# Fitting a helical minibinder to an anti-sigma factor antagonist

A protein surface that mixes exposed hydrocarbon with charged side chains and open backbone sets a partner two tasks: to cover the nonpolar parts, and to compensate any polar group that it deprives of water. The target here, an anti-sigma factor antagonist from a Leptospiraceae bacterium, offered such a surface to a 72-residue minibinder. All structures and outcomes were computational predictions, untested by experiment.

Target sequence: MSDSSLSIQKQESGGVTIVKVAGKLDAKTAPGLNNELKGLIAVGKVKLVIDMSGVSYIASAGVGTLKANLVAAKKASGDLRLAGLTSEVRDVLDVLGFTKLFVVTPSVADAMNGL

Starting binder sequence: SRAEANERAAAFLVELINRARELEGNPEAILEIRRKHRDRIEQYANAKNPRVKLAYRLLMQAFDLAEEEARQ

Predicted starting complex, target first:
């Protein structure tokens, strides 16, 4: 186990795949999340909500992983939405100019609307 | 104005962060960004504006990671 850790839990609800992520999303942990998201998209699960409420830290590699899979989901006629951002994670997305690329909501339920 | 200067500073730092992210896996190329832009980056080390401060911190994290990878 590395100093950085990330837990990933998946749940299906009404045709939407909810990916609950907790821990630090950085260069050491982003590849694992990338593999999970790419795998879901490859099997046709392209309506994705990432529950970010447990993410305490994000680095630019983590933001890049989220963007790459947003692009992939949209190419497959889906979407990748972010729910429950902590203030620190929101600040990182805002500073990097990535907030406007995503549908960002306070809760998973809100993110599921219109998927 | 001061608002415009902060916007330019944040944009500059974010551009370098984006270039470093595009160079993932090539720590020497990332460190070349640091070397090439050292003086301009350093002028923001004590920035007061929250966006500039955060962008500077994120850029330093990218450089620190690249240095660690280059030593391996």
């Amino acid at each position: 186990m590395s100093d950085s850790s990330l837990s990933i839990q998946k749940q299906e609800s009404g045709g939407v795949t909810i990916v609950k992520v907790a821990g630090k999303l950085d260069a050491k942990t982003a590849p694992g999340l990338n593999n999970e998201l790419k795998g879901l998209i490859a099997v046709g699960k392209v309506k994705l909500v990432i529950d970010m409420s447990g993410v305490s830290y994000i680095a630019s590699a983590g933001v890049g992983t989220l963007k790459a899979n947003l692009v992939a989901a949209k190419k497959a006629s889906g979407d990748l939405r972010l729910a429950g951002l902590t203030s620190e994670v929101r600040d990182v997305l805002d500073v990097l100019g990535f907030t406007k690329l995503f549908v960002v909501t306070p809760s998973v339920a809100d993110a599921m609307n219109g998927l | 104005s001061r608002a415009e200067a902060n916007e330019r500073a944040a944009a500059f730092l974010v551009e370098l962060i984006n270039r470093a992210r595009e160079l993932e896996g090539n720590p020497e190329a990332i460190l070349e960004i640091r070397r090439k832009h050292r003086d301009r980056i350093e002028q923001y080390a004590n920035a007061k504006n929250p966006r500039v401060k955060l962008a500077y911190r994120l850029l330093m994290q990218a450089f620190d990671l690249a240095e660690e990878e280059a030593r391996q």

In the starting model, the binder's helix 1 laid V14 and I17 against target L96, and R21 against target S60. From helix 3, R51 touched target V95, L54 met target D91, V92 and V95, and L58 met target V92 and L96. Binder R57 formed a salt bridge with target E88, and binder Q61 a hydrogen bond with target Y57.

A script chose the edits, always on the binder. Each round was built on, and compared with, the best design so far, called the working design.

## Helix 1 and the two ends of the helix 3 face

In round 1, predicted binding after N18I/R21I/R51Y improved greatly. On helix 1, N18 had made no lasting contact and R21 had rested on target S60; both isoleucines now met target F98. On helix 3, Y51 took over the arginine's contact with target V95, while L58 and Q61 gained hydrogen bonds to target S60, and Q61 a contact with target A59. Covering an aromatic ring with hydrocarbon plausibly helped, although no edit was tested alone. All three were carried forward.

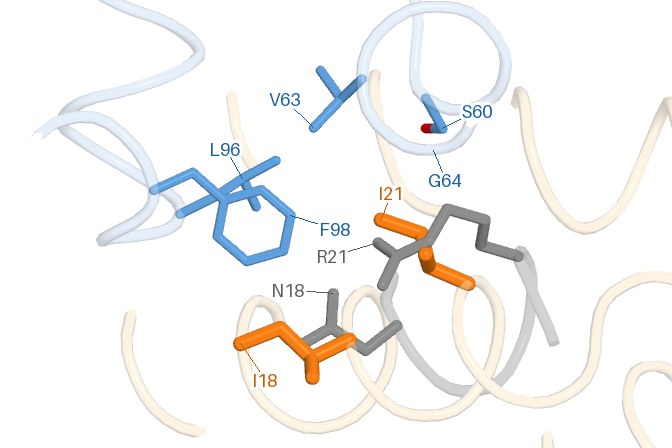
R21I and N18I near target S60, L96 and F98, with old side chains gray, new ones orange and target residues blue. These views use one predicted model apiece and draw its polar contacts as dashes; some don't hold up in repeat predictions, and the text doesn't count them.

Round 2 tried L59H/Q61A, and computed affinity declined steeply. No reliable placement on the target emerged. Binder L59 had only grazed target S60, whereas Q61 had lain against target A59 and hydrogen-bonded to target Y57 and the S60 backbone. An alanine side chain can make neither bond, a likely cost, though the histidine may have contributed. Neither edit was kept.

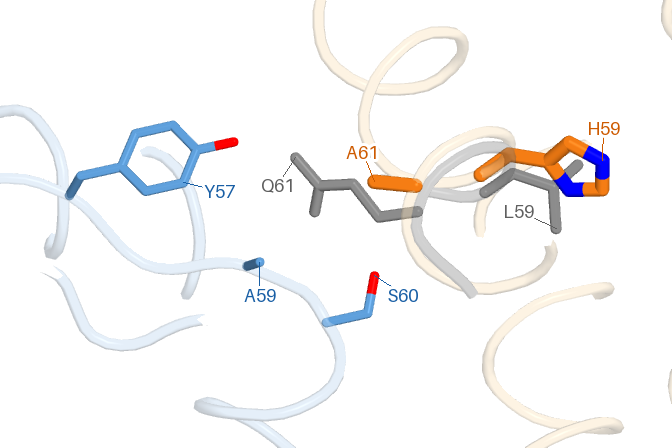
Q61A and L59H, laid onto the earlier design's pose, near target Y57, A59 and S60.

Once I18L/I21L was introduced in round 3, the design became a tighter binder in the prediction. Both helix 1 positions still touched target F98. On helix 3, R57 gained a contact with target Y57 and a hydrogen bond to the target I58 backbone, and L58 settled against target S60. Leucine branches farther from the backbone than isoleucine and favors helices more, which may have eased the fit. This became the working design.

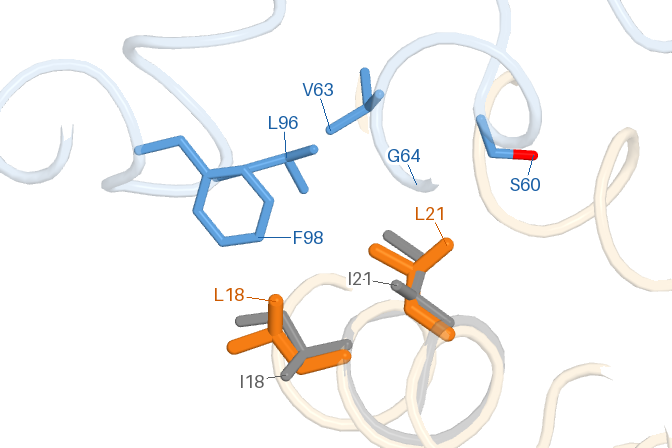
I21L and I18L beside target S60, V63, G64, L96 and F98.

## The helix 3 face and its helix 1 neighbors

L54F/L58I/L65F, applied to helix 3 in round 4, yielded a much looser predicted binder, whose position on the target was uncertain. L54 had fitted against target D91, V92 and V95, L58 had spanned target A59, S60, V92 and L96, and L65 had touched target A27. All three replacements were hydrophobic, so altered shape or bulk was the probable difficulty. The variant was dropped.

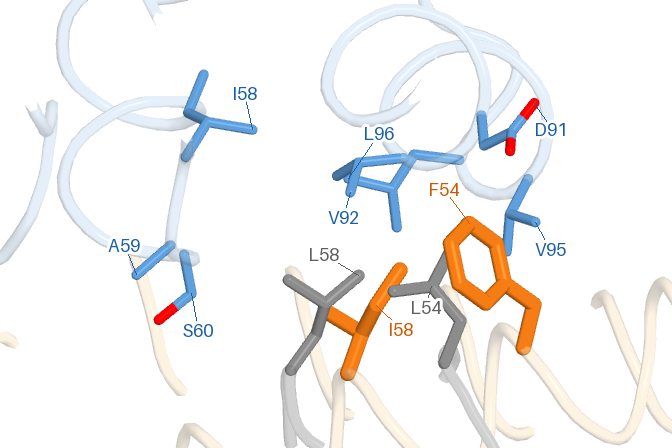
L58I and L54F among target A59, S60, D91, V92, V95 and L96.

In round 5, L18V/Y51F/A62M was modelled as a strongly affinity-reducing change. V18 still reached target F98, and F51 still reached target V95. On helix 3, however, the backbone hydrogen bond from A62 to target S60 gave way to a packing contact from methionine. Binder L58 lost target A59 and S60, and L65 lost target A27, although Q61 gained a hydrogen bond to S60. The larger residue at 62 may have pried this end of the helix away, but the edits were not separated, and none was retained.

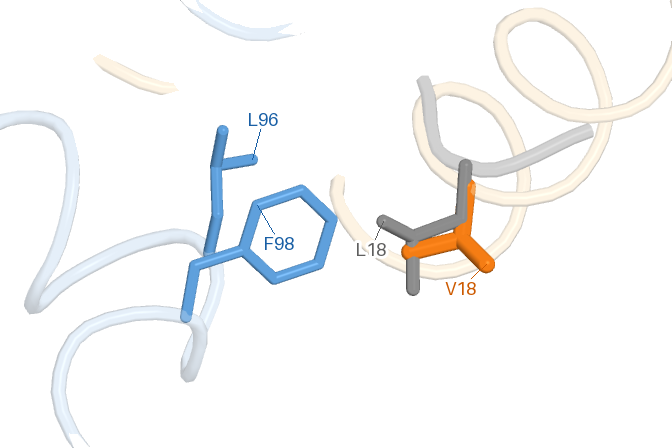
L18V next to target L96 and F98.

Assessment of L54F/A62E/L65I in round 6 suggested far poorer binding, and no trustworthy complex was obtained. Phenylalanine again put a rigid ring where L54 had met target V92 and V95. Glutamate added bulk and charge where A62 had bonded to target S60, and isoleucine reshaped the side chain that had touched target A27. Any of these could have been responsible, and the working design stood.

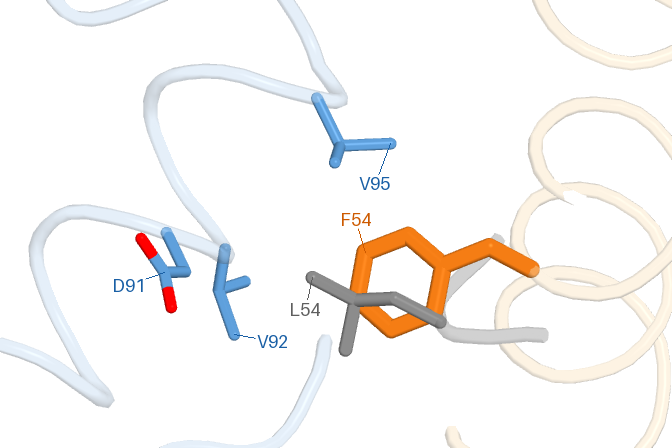
L54F facing target D91, V92 and V95.

In round 7, predicted binding after V14F/L21I/L58E deteriorated severely, leaving the binding mode unresolved. V14 had rested on target V95 and L96, and L21 on target F98. Isoleucine at 21 had been tolerated earlier, so suspicion fell on the larger ring at 14 and especially on the glutamate at 58, whose charge would be costly to bury against target V92 and L96. The edits were discarded.

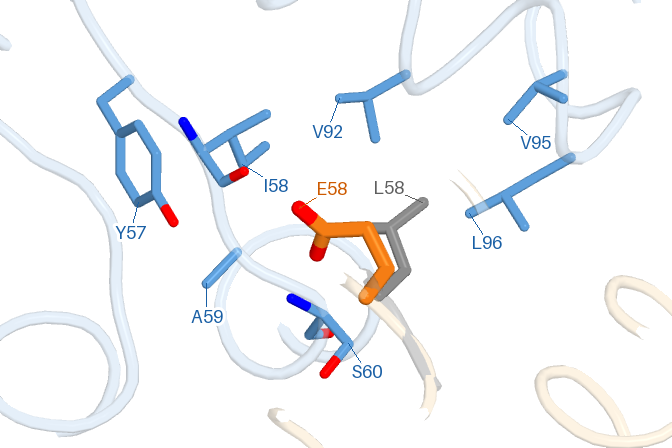
L58E, laid onto the earlier design's pose, near target A59, S60, V92 and L96.

Round 8, L18M/L54Y, brought a large decline in computed affinity and no dependable docking. Methionine preserved the nonpolar character of the side chain that had faced target F98. Tyrosine was the more drastic substitution and, like phenylalanine, may have been too broad for the space beside target V92 and V95. Neither ring was tested alone at 54, and this pair was also set aside.

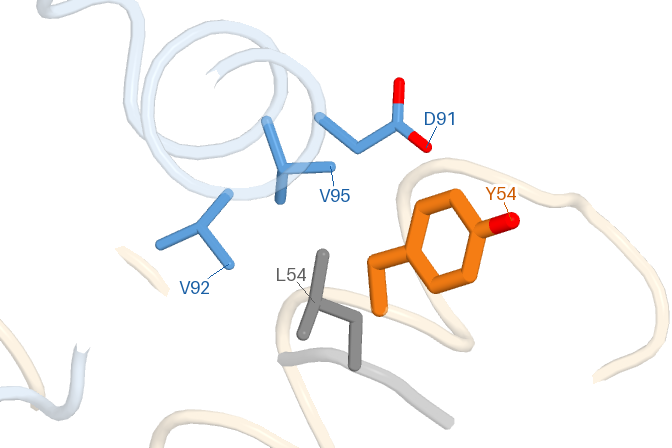
L54Y opposite target D91, V92 and V95.

With L54K alone in round 9, the design became a far weaker binder in the model, which could no longer place it with confidence. Target D91 might seem to invite a lysine, but the leucine had also covered target V92 and V95. Any possible ion pair apparently failed to repay the cost of bringing a charge beside those valines. Leucine stayed.

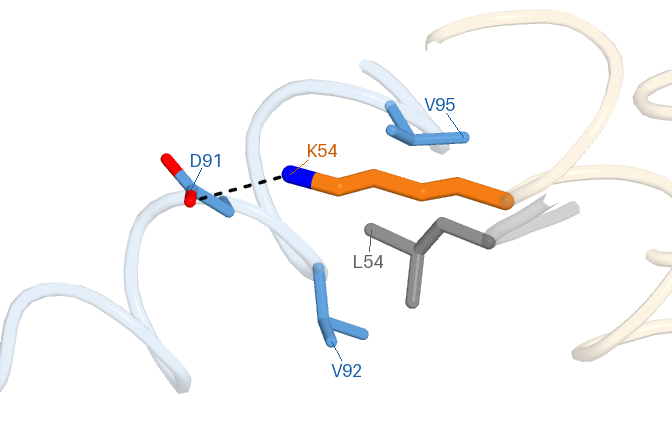
L54K beside target D91, V92 and V95.

## The contacts around target S60

L58N/Q61V in round 10 yielded a binder predicted to be much looser, without a credible bound arrangement. The pair reversed the chemistry of adjacent turns of helix 3. Asparagine put a short polar amide where leucine had covered target V92 and L96, while valine removed the amide that had bonded to target Y57 and the S60 backbone. Either mismatch could account for the result, and both edits were rejected.

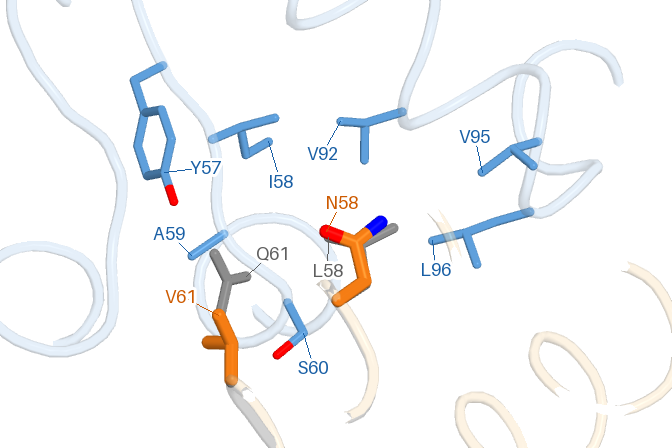
L58N and Q61V, laid onto the earlier design's pose, near target Y57, A59, S60, V92 and L96.

The round 11 variant, V14G/Y51N/Q61A, was computed to reduce affinity sharply, and its orientation on the target was undetermined. Every edit took something away: the valine against target V95 and L96, the ring over target V95, and the glutamine's hydrogen bonds to target Y57 and S60. Glycine also tends to destabilize helices. The losses could not be apportioned, and the working design was unchanged.

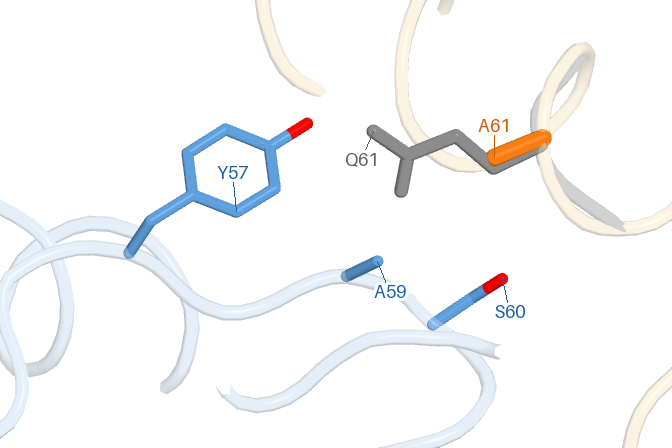
Q61A, laid onto the earlier design's pose, by target Y57, A59 and S60.

Evaluation of E22Q/A62Q in round 12 pointed to much poorer predicted binding. On helix 1, E22 had formed a salt bridge with target K67, whereas neutral Q22 found no steady partner. Q62 touched and hydrogen-bonded to target S60, in place of the alanine's backbone bond. Binder R57 traded its packing against target Y57 and its bond to the target I58 backbone for a hydrogen bond to Y57, and L65 left target A27. The lost ion pair, crowding at 62, or both probably outweighed the new bonds. The pair was not adopted.

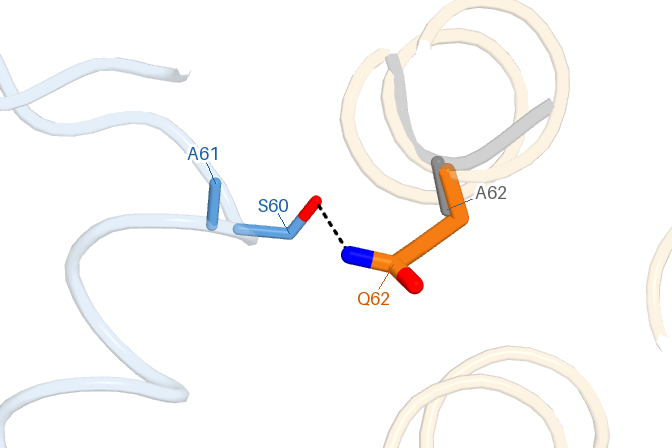
A62Q next to target S60 and A61.

In round 13, modelled binding after L21K/L58F deteriorated markedly, and no convincing complex formed. Lysine brought a charge to the position that had touched target F98. Phenylalanine kept 58 nonpolar, but its ring may have crowded the close approach that let the leucine's backbone bond to target S60. Both leucines were retained.

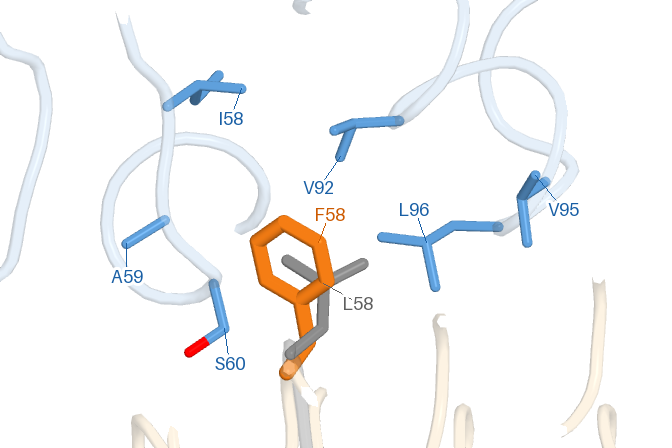
L58F among target A59, S60, V92 and L96.

## Helix 2 and position 21

Round 14 tested Q43R, and predicted affinity showed no real departure from the working design. Neither glutamine nor arginine at this helix 2 position made a persistent contact with the target, so the added charge presumably had little to act on. The edit was not carried forward.

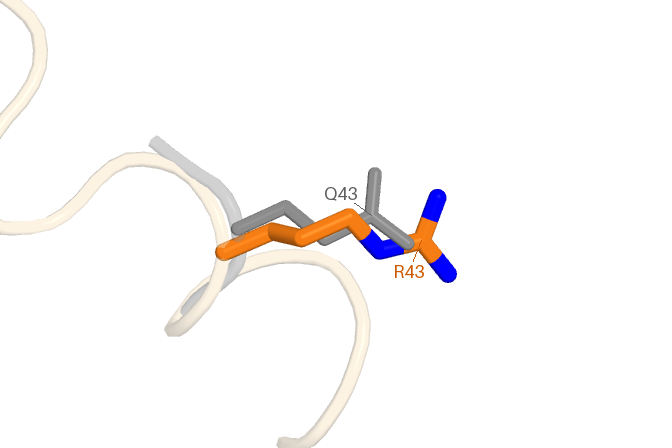
Q43R, with no target residue close enough to be drawn.

Once L21F/R34Q/Q43R was introduced in round 15, the design was predicted to be neither a tighter nor a weaker binder. The helix 2 positions, 34 and 43, stayed clear of the target. F21 kept the contact with target F98 and spread across target S60, V63 and G64, but binder V14 lost target V95 and L65 lost target A27. There was evidently room for a ring at 21, with its wider coverage perhaps offset by those losses. The working design remained.

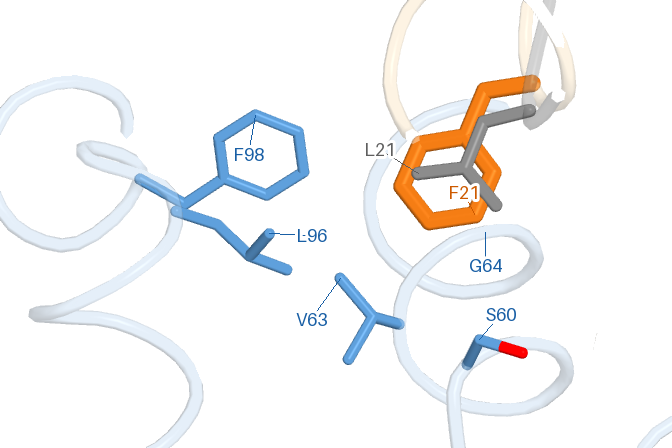
L21F against target S60, V63, G64 and F98.

## Helix 3 along the target's loop and acidic residues

R57Y/Q61I/L65I, applied in round 16, yielded a far looser computed binder with no well-defined placement. Binder R57 had paired with target E88, lain against target Y57 and bonded to the target I58 backbone. Tyrosine could not supply the salt bridge, and isoleucine at 61 could not reproduce the glutamine's hydrogen bonds. Stripping these polar partners probably mattered, although the change at 65, beside target A27, could not be excluded. None was kept.

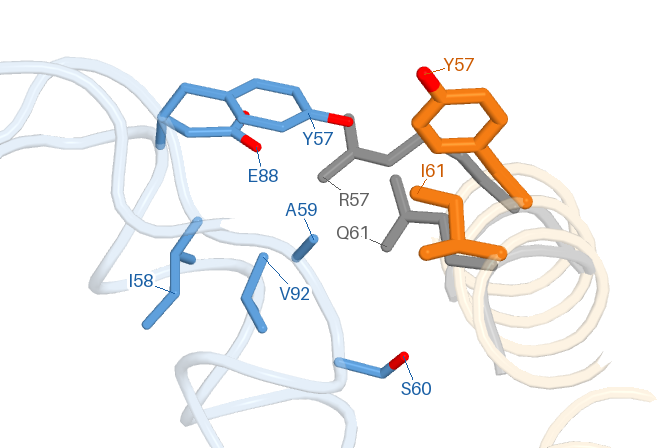
Binder edits R57Y and Q61I, laid onto the earlier design's pose, near target Y57, I58, S60 and E88.

In round 17, L54Q was a strongly affinity-reducing change in the prediction. The glutamine touched target V95 but gave up the leucine's contacts with target D91 and V92. Binder L21 moved from target F98 to G64, and R57 lost its contacts with target Y57 and I58. Together with the lysine result, this suggested that even an uncharged polar group was a poor cover for the valines. The edit was dropped.

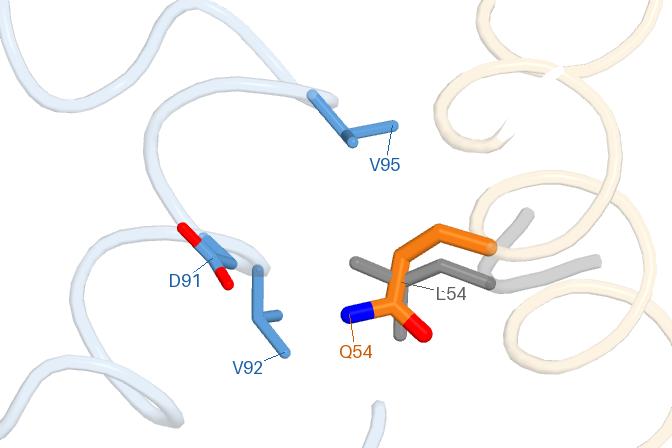
L54Q near target D91, V92 and V95.

Modelling of L54I in round 18 suggested better binding. Isoleucine retained the leucine's contacts with target D91, V92 and V95, while binder R57 lost its packing against target Y57 and its bond to the target I58 backbone. The contacts alone did not explain the gain; the same hydrocarbon volume, differently branched, may have fitted the valines more closely. The edit was kept.

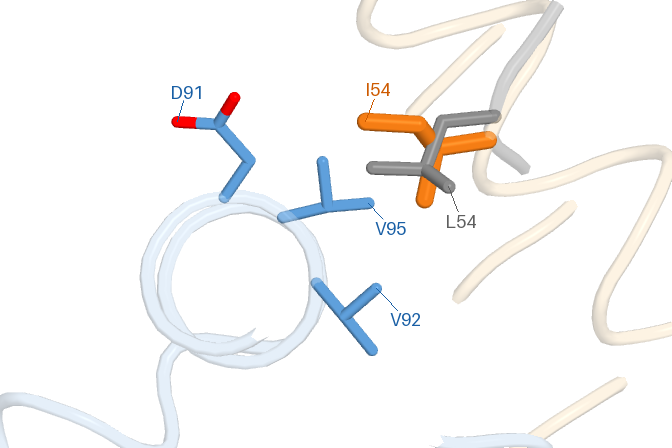
L54I alongside target D91, V92 and V95.

## The interface as a whole

The round 18 design was the best overall, carrying N18L/R21L/R51Y/L54I relative to the start. It was predicted to bind far better than the starting binder, through a confidently modelled interface.

Final binder sequence: SRAEANERAAAFLVELILRALELEGNPEAILEIRRKHRDRIEQYANAKNPYVKIAYRLLMQAFDLAEEEARQ

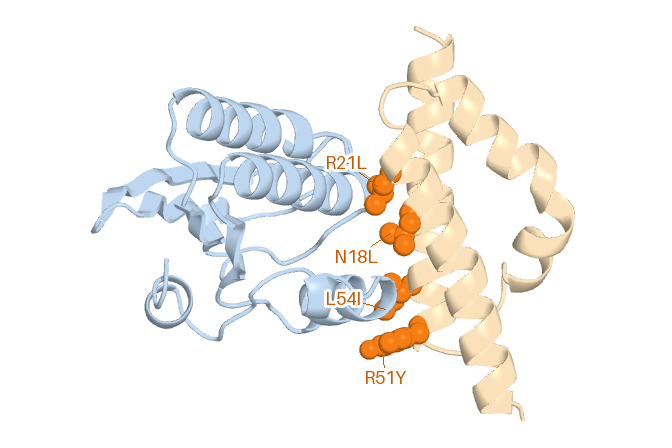
The whole final complex, with the target pale blue, the binder pale orange and side chains that differ from the start shown as orange spheres.

The predictions favored a closely fitted hydrocarbon cover for target V92, V95, L96 and F98. The clearest preference was at binder position 54, where isoleucine surpassed leucine, and lysine and glutamine each did badly. Binder V14, I17, L18 and L58 extended the cover, and Y51 lay over target D94 and V95. Position 21 suited leucine, which ended against target G64, and also accommodated phenylalanine.

Around this center, the favored designs kept specific polar partners: binder E22 for target K67, binder R57 for target E88, and binder Q61 for target Y57 and the S60 backbone. The backbones of binder L58 and A62 also bonded to target S60, with a small side chain at 62.

The predictions argued most directly against polar or charged side chains at binder position 54. Rings there, replacements of L58, larger residues at 62 and removal of the polar partners also accompanied large predicted losses, but only in combined edits, so those cautions were less certain.